User: Here is the target, a nuclear pore complex subunit from Bacteroidota: MDKIIVNQTSKTPFVSLDAEKGKIEILGISIPENPADFYEPMLSWIEQYEKNPCDSTIIDIGITYYNTSSSKWLLEFLLVLNKIYINNNKDVLVNWHYSDDDIFEAGKDYESLLEMPFHFIIEEE

And here is the starting nanobody, numbered sequentially along its chain: EVKLVESGGGLVQPGGSLRLSCAASGSVSSYIVIGWYRQTPGKQRDLVADILLKGSLIYGDSVKGRFTISRDNTKNTVYLQMNSLKPEDTAVYYCYGVLRGGIEYWGQGTQVTVSS

Predicted structure:
């Protein structure tokens, strides 16, 4: 699978999907006008990746603001990673980057729904 | 109380070998990440090697192929075997661990000096 880069906009995050290295990055603001158009390709990518994942997958999430629809799509994406952790018995680590309490609590909410481990990383303002 | 205690540092000639040990309190298999970072004066701590929860190994680019990380769950100990040491490997080496819930623990560090 080729590496996929999606550049950041004022409404959508930077995205890096690297199947060779097992590295995923989602950084920025997520308030897309059409959430399905933005997130469906990412979901398709991770579903294909699940069929032959790396021995370890590390995802860095540094979303500084998102709306309810983005949070639901992000959960769908994370659920596929969680299947890699459980069903494929591969390492998955979520690095959840935050700078405020609301984002920290959002990460804790995801952690409570999933079995793969979260590492919470505070960022300086 | 969680405690990480490093040992095995010292002075070694270029091309030499050292083995570092990190004694972890509690079960070493319960850490979601456990391993080694190093720091030279005036620089940030750099990843040397990590072991993830299910046993995957991750190495920093500058040490790959020369260093080997391992753990012994019965001794609650993590090892770093350092071969083909170079002067640029001179640093304080820290044991580093993360438990579920995102709590980080650092050892106090052990000095490794590679010099003729």
């Amino acid at each position: 699978m080729d590496k996929i880069i999606v550049n950041q906009t004022s409404k959508t995050p930077f995205v890096s999907l690297d199947a060779e290295k097992g590295k995923i990055e989602i950084l920025g603001i997520s308030i897309p006008e059409n959430p399905a158009d933005f997130y469906e390709p990412m979901l398709s990518w991770i579903e294909q990746y699940e069929k032959n994942p790396c021995d370890s997958t590390i995802i860095d999430i540094g979303i500084t603001y998102y709306n309810t629809s983005s949070s639901k799509w992000l959960l769908e994406f994370l659920l596929v990673l969680n299947k890699i952790y459980i069903n494929n018995n591969k390492d998955v680590l979520v690095n959840w980057h935050y700078s405020d309490d609301d984002i920290f609590e959002a990460g804790k909410d995801y952690e409570s729904l999933l079995e793969m481990p979260f590492h919470f990383i505070i960022e300086e303002e | 109380e969680v405690k990480l205690v490093e040992s095995g540092g010292g002075l070694v000639q270029p091309g030499g070998s050292l083995r570092l040990s990190c004694a972890a309190s509690g079960s070493v298999s319960s850490y979601i990440v456990i391993g080694w970072y190093r720091q030279t004066p005036g620089k940030q701590r750099d990843l040397v090697a990590d072991i993830l929860l299910k046993g995957s190994l991750i190495y920093g680019d500058s040490v790959k192929g020369r260093f080997t990380i391992s753990r012994d769950n019965t001794k609650n100990t993590v090892y770093l075997q350092m071969n083909s040491l170079k002067p640029e490997d001179t640093a304080v080496y820290y044991c580093y661990g993360v438990l579920r819930g995102g709590i980080e623990y650092w050892g106090q560090g052990t000095q490794v000096t590679v010099s003729s």

Where do they meet?

Model: The binder's CDR2 lies against the target's Asn89 and Asp91, CDR1 touches Leu93 and Pro117, and CDR3 reaches Tyr85, Glu115 and His119. All structures and binding outcomes here are predicted, not measured.

User: The binder's Gly102, in CDR3, only grazes the target's Phe118, His119 and Phe120. What is the predicted effect of G102H?

Model: Improvement. The pose shifts, and His102 packs against the target's Glu111 and hydrogen-bonds to the backbones of Glu111 and Leu114, probably anchoring the loop. The binder's Leu47 and Asp50 also reach the target's His119. This design becomes the reference, the one to beat.

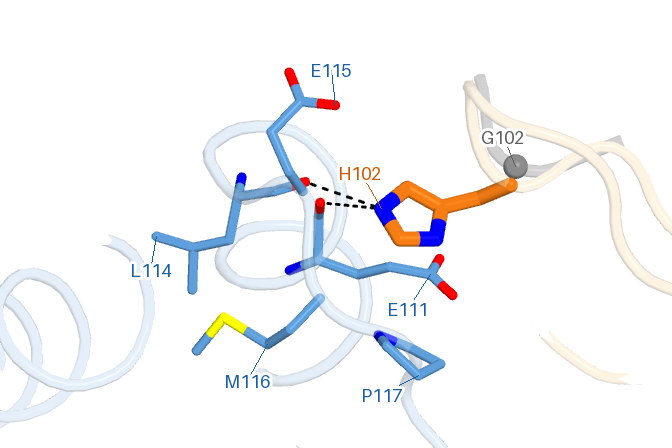
G102H near the target's Glu111 and Leu114, overlaid on the new pose, with the old side chain gray, the new one orange and target residues blue. The close-ups each come from a single predicted structure, whose polar contacts are dashed; the text goes by what most predictions agree on, which may be fewer bonds.

User: The binder's Gly55, in CDR2, makes a backbone hydrogen bond to the target's Asp91. Should G55F help or harm?

Model: It harms predicted binding greatly. No reliable pose emerges, perhaps because this turn needs glycine's flexibility or lacks room for a ring.

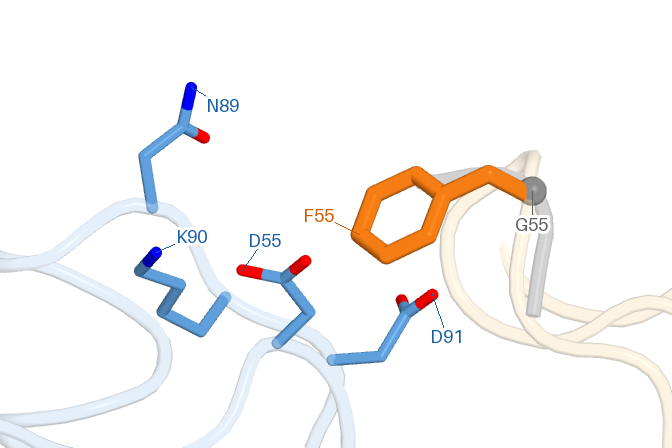
G55F overlaid on the reference pose, near the target's Asp55 and Asp91.

User: The binder's Glu104, in CDR3, sits near the target's like-charged Glu111. True or false: E104D would outperform the reference.

Model: False, they are predicted to roughly tie. In a shifted pose, Asp104 hydrogen-bonds to the target's His119, while the binder's Leu47 and Asp50 let go of it. Gains and losses may cancel, and Glu104 stays.

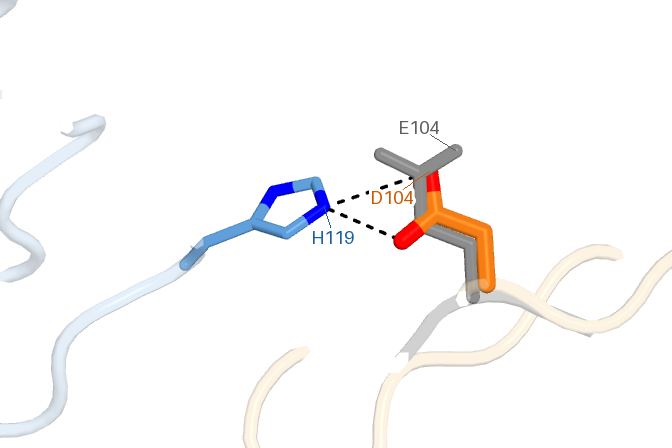
E104D overlaid on the new pose, beside the target's His119.

User: The binder's Lys54, in CDR2, packs against and hydrogen-bonds to the target's Asn89 and Asp91. Does K54Y compromise binding?

Model: No, it is a predicted improvement. Tyr54 keeps those contacts and adds packing on the target's Tyr85 and Lys90, so its broad ring probably covers this loop better. The edit joins the reference.

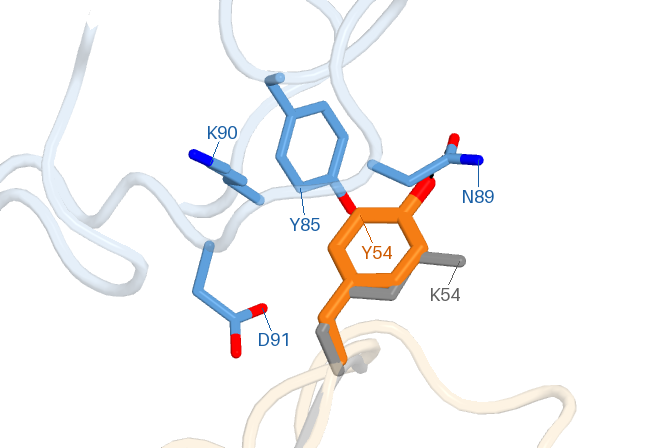
K54Y beside the target's Tyr85, Asn89, Lys90 and Asp91.

User: The binder's Asp50, in CDR2, hydrogen-bonds to the target's His119. Is binding worse after D50W?

Model: No, it is predicted to be better. Trp50 packs on the target's Leu93 and His119, and covering that strand surface apparently outweighs the lost hydrogen bond. The reference now carries G102H/K54Y/D50W.

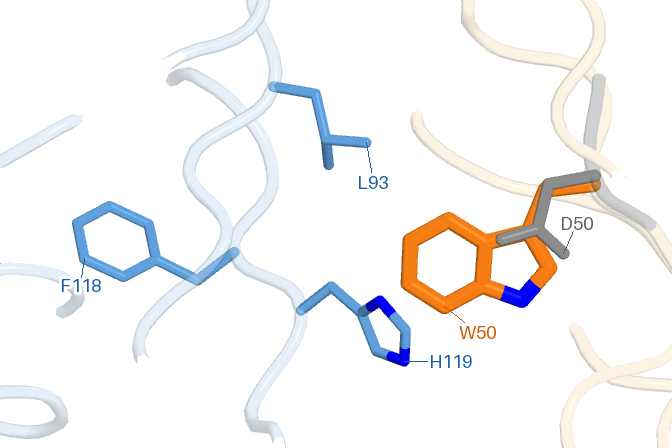
D50W beside the target's Leu93, Phe118 and His119.

User: The binder's Tyr54 lies across the target's Tyr85, Asn89, Lys90 and Asp91. How would you sum up Y54G?

Model: A steep predicted decline. Gly54 retains only the backbone bond to Asp91, and the binder's Leu53 loses its own. The side chain seems to steady the loop as well as supply contact.

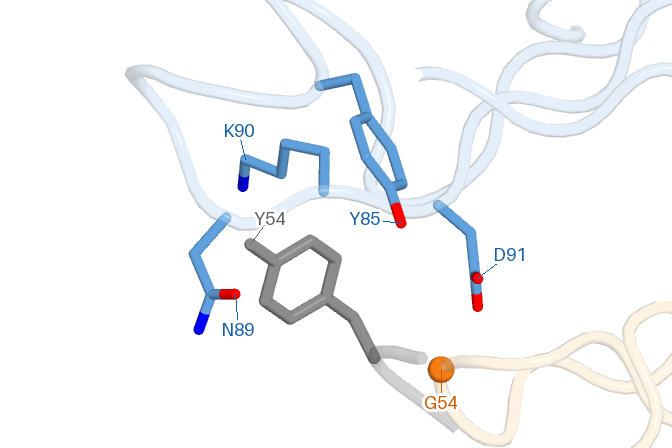
Y54G beside the target's Tyr85, Asn89, Lys90 and Asp91.

User: The binder's Leu52, in CDR2, packs on the target's Asp91. Does L52S help or harm?

Model: It does severe harm in the prediction, leaving no dependable pose. Small, polar serine may remove packing that supports CDR2.

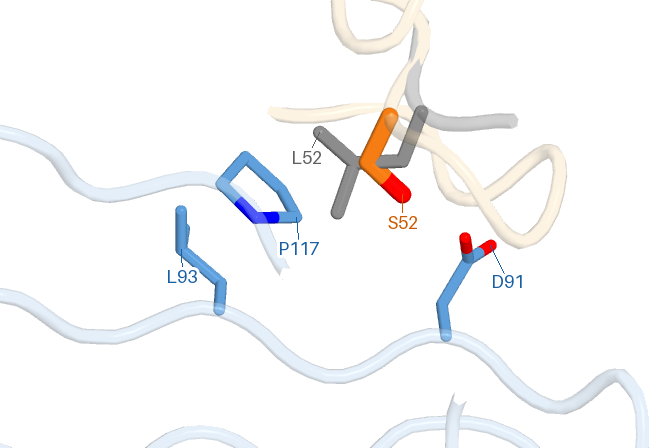
L52S overlaid on the reference pose, near the target's Asp91, Leu93 and Pro117.

User: Besides packing, the binder's Tyr54 hydrogen-bonds to the target's Asn89. True or false: Y54T would beat the reference.

Model: False, it is expected to fall far short. The complex cannot be placed with confidence. Threonine has a hydroxyl but probably lacks the reach of tyrosine or lysine.

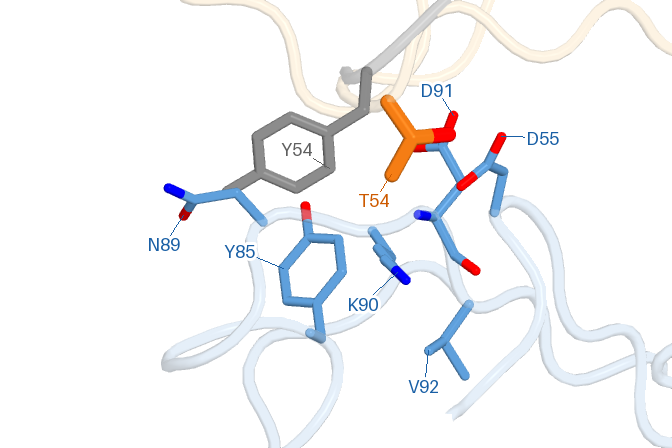
Y54T overlaid on the reference pose, near the target's Tyr85, Asn89 and Asp91.

User: The binder's His102 bonds to the target's backbone at Glu111 and Leu114. Does H102Y compromise binding?

Model: Yes, heavily, by prediction. The pose moves, and Tyr102 packs on the target's Phe104 and Phe120 without either bond. The binder's Tyr54 also loses its bond to the target's Asn89. Aromatic packing apparently cannot replace histidine's polar anchoring.

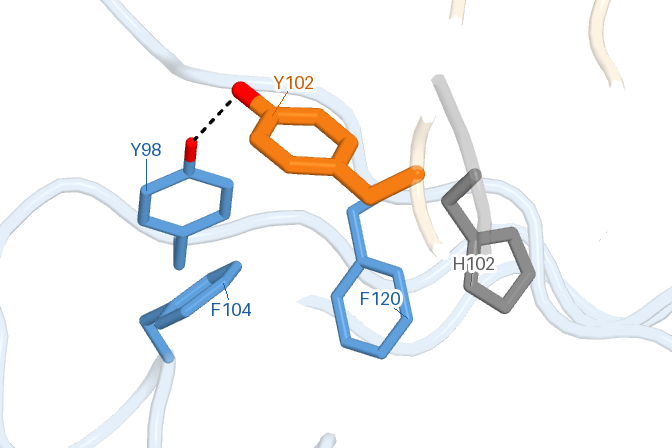
H102Y overlaid on the new pose, near the target's Tyr98, Phe104 and Phe120.

User: Back to the binder's Tyr54, packed against the target's Asp91 and its neighbours. Is binding worse after Y54D?

Model: Yes, predicted binding is far worse, with no trustworthy pose. Aspartate is short, and its charge may also repel Asp91.

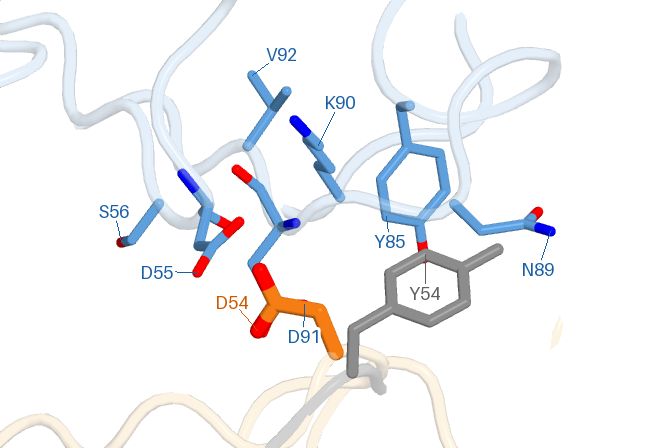
Y54D overlaid on the reference pose, near the target's Asp55, Asn89 and Asp91.

User: What is the verdict on L52Y, replacing the binder leucine that rests on the target's Asp91?

Model: A sharp predicted decline. Tyr52 touches the target's Asp91 and Leu93, but the binder's Ile58 loses hold of Leu93. The ring may crowd its neighbour out.

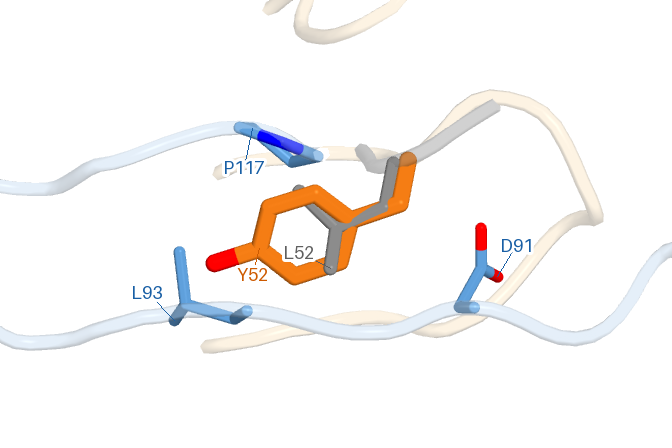
L52Y beside the target's Asp91, Leu93 and Pro117.

User: The binder's Trp50 covers the target's Leu93 and His119. Does W50Y help or harm?

Model: It harms modelled binding considerably. Tyr50 merely brushes the target's Ile58 and Leu93 and no longer packs on His119. A single ring seems too small to span the patch.

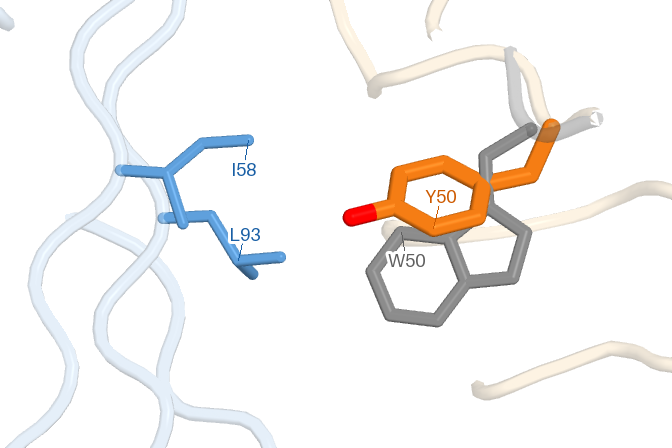
W50Y overlaid on the new pose, near the target's Ile58 and Leu93.

User: True or false: H102N, replacing the binder histidine bonded to the target's Glu111 and Leu114, would outperform the reference.

Model: False, it is predicted to do much worse. Asn102 keeps the packing and backbone bond at Glu111 but misses Leu114, suggesting that bridging both matters.

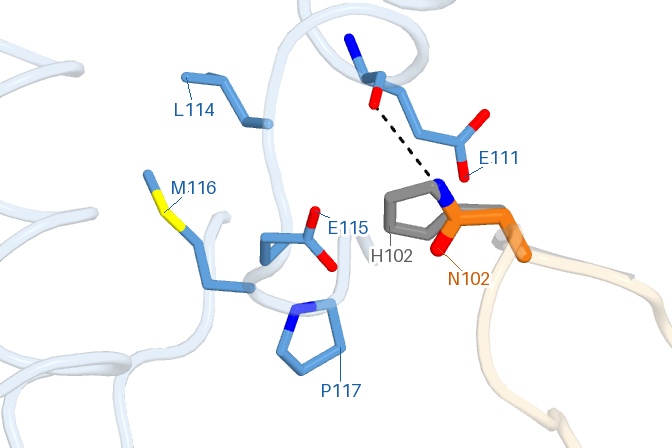
H102N beside the target's Glu111 and Leu114.

User: Does Y54I compromise binding, given the binder tyrosine's contacts with the target's Tyr85 and Asn89 through Asp91?

Model: Yes, drastically in the prediction, and no convincing pose forms. Greasiness alone seems insufficient: isoleucine is shorter, branches near the backbone and has no side-chain group for hydrogen bonding.

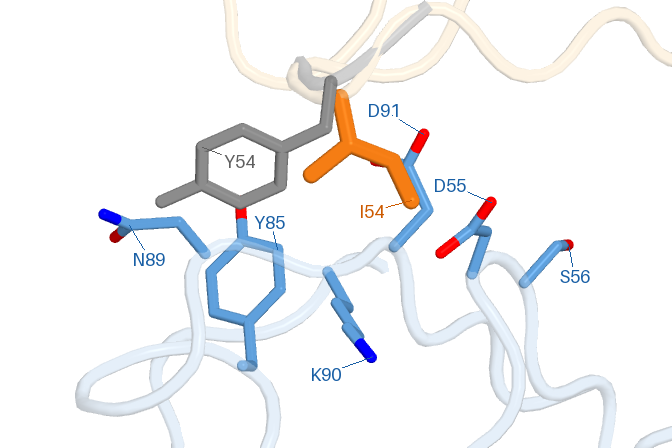
Y54I overlaid on the reference pose, near the target's Tyr85, Asn89 and Asp91.

User: The binder's Ile32, in CDR1, packs on the target's Pro117. Is binding worse after I32L?

Model: Yes, it is predicted to be worse. Leu32 only skims the target's Tyr85, Glu115 and Pro117, although the binder's Tyr54 gains a bond to Tyr85's backbone. Isoleucine's branching probably fits the proline more snugly.

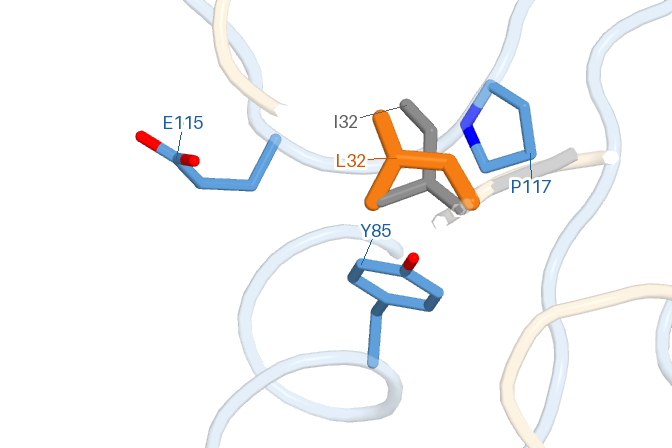
I32L beside the target's Tyr85, Glu115 and Pro117.

User: And how does L52F fare, in place of the binder leucine touching the target's Asp91?

Model: It brings a large predicted decline. Phe52 packs on the target's Asp91, Leu93 and Pro117, yet the binder's Ile58 again loses Leu93. As with tyrosine, ring bulk is a plausible cause, though the contacts don't explain so large a drop.

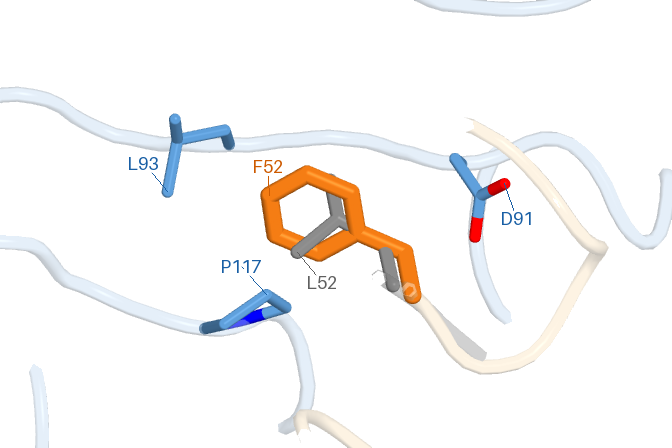
L52F beside the target's Asp91, Leu93 and Pro117.

User: The binder's Val33, in CDR1, packs on the target's Pro117. Does V33P help or harm?

Model: It badly harms predicted binding, and the pose becomes uncertain. Proline restricts the backbone and removes an amide hydrogen, which may distort CDR1.

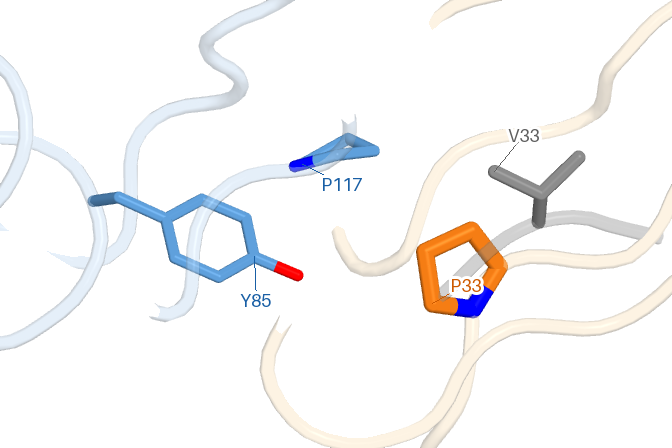
V33P overlaid on the reference pose, near the target's Tyr85 and Pro117.

User: Which design comes out best, and what does this target want?

Model: The best is D50W/K54Y/G102H, with a confidently modelled interface and far better predicted binding than the start: EVKLVESGGGLVQPGGSLRLSCAASGSVSSYIVIGWYRQTPGKQRDLVAWILLYGSLIYGDSVKGRFTISRDNTKNTVYLQMNSLKPEDTAVYYCYGVLRGHIEYWGQGTQVTVSS

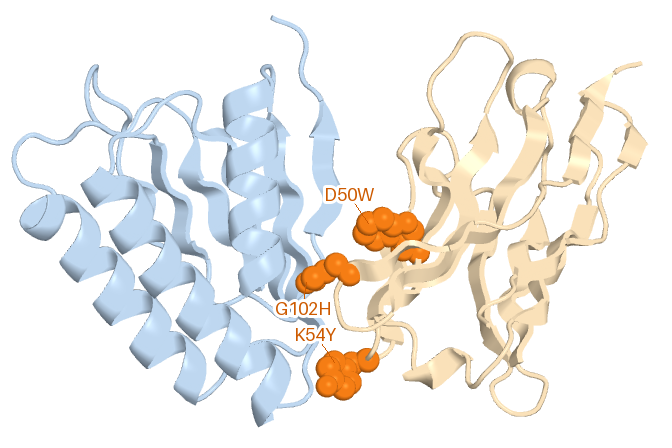
The final complex, with the target pale blue, the binder pale orange and side chains that differ from the start as orange spheres.

The predictions favor a CDR2 whose backbone, from binder positions 53 to 56, hydrogen-bonds to the target's Asp91, with mid-sized leucine at 52 and glycine at 55. Binder position 54 does best with tyrosine, long enough to cover the target's Tyr85 and Asn89 through Asp91 and able to hydrogen-bond. At binder position 50, they favor tryptophan's large ring across the target's Leu93 and His119, and at 102, histidine bridging the target's backbone at Glu111 and Leu114. The binder's branched Ile32 and Val33 suit the target's Pro117, while 104 accepts either acidic residue.

On the binder, the predictions argue against short side chains at 54, serine or rings at 52, phenylalanine at 55 and proline at 33. Even seemingly mild swaps are disfavored: tyrosine at 50, asparagine or tyrosine at 102, and leucine at 32.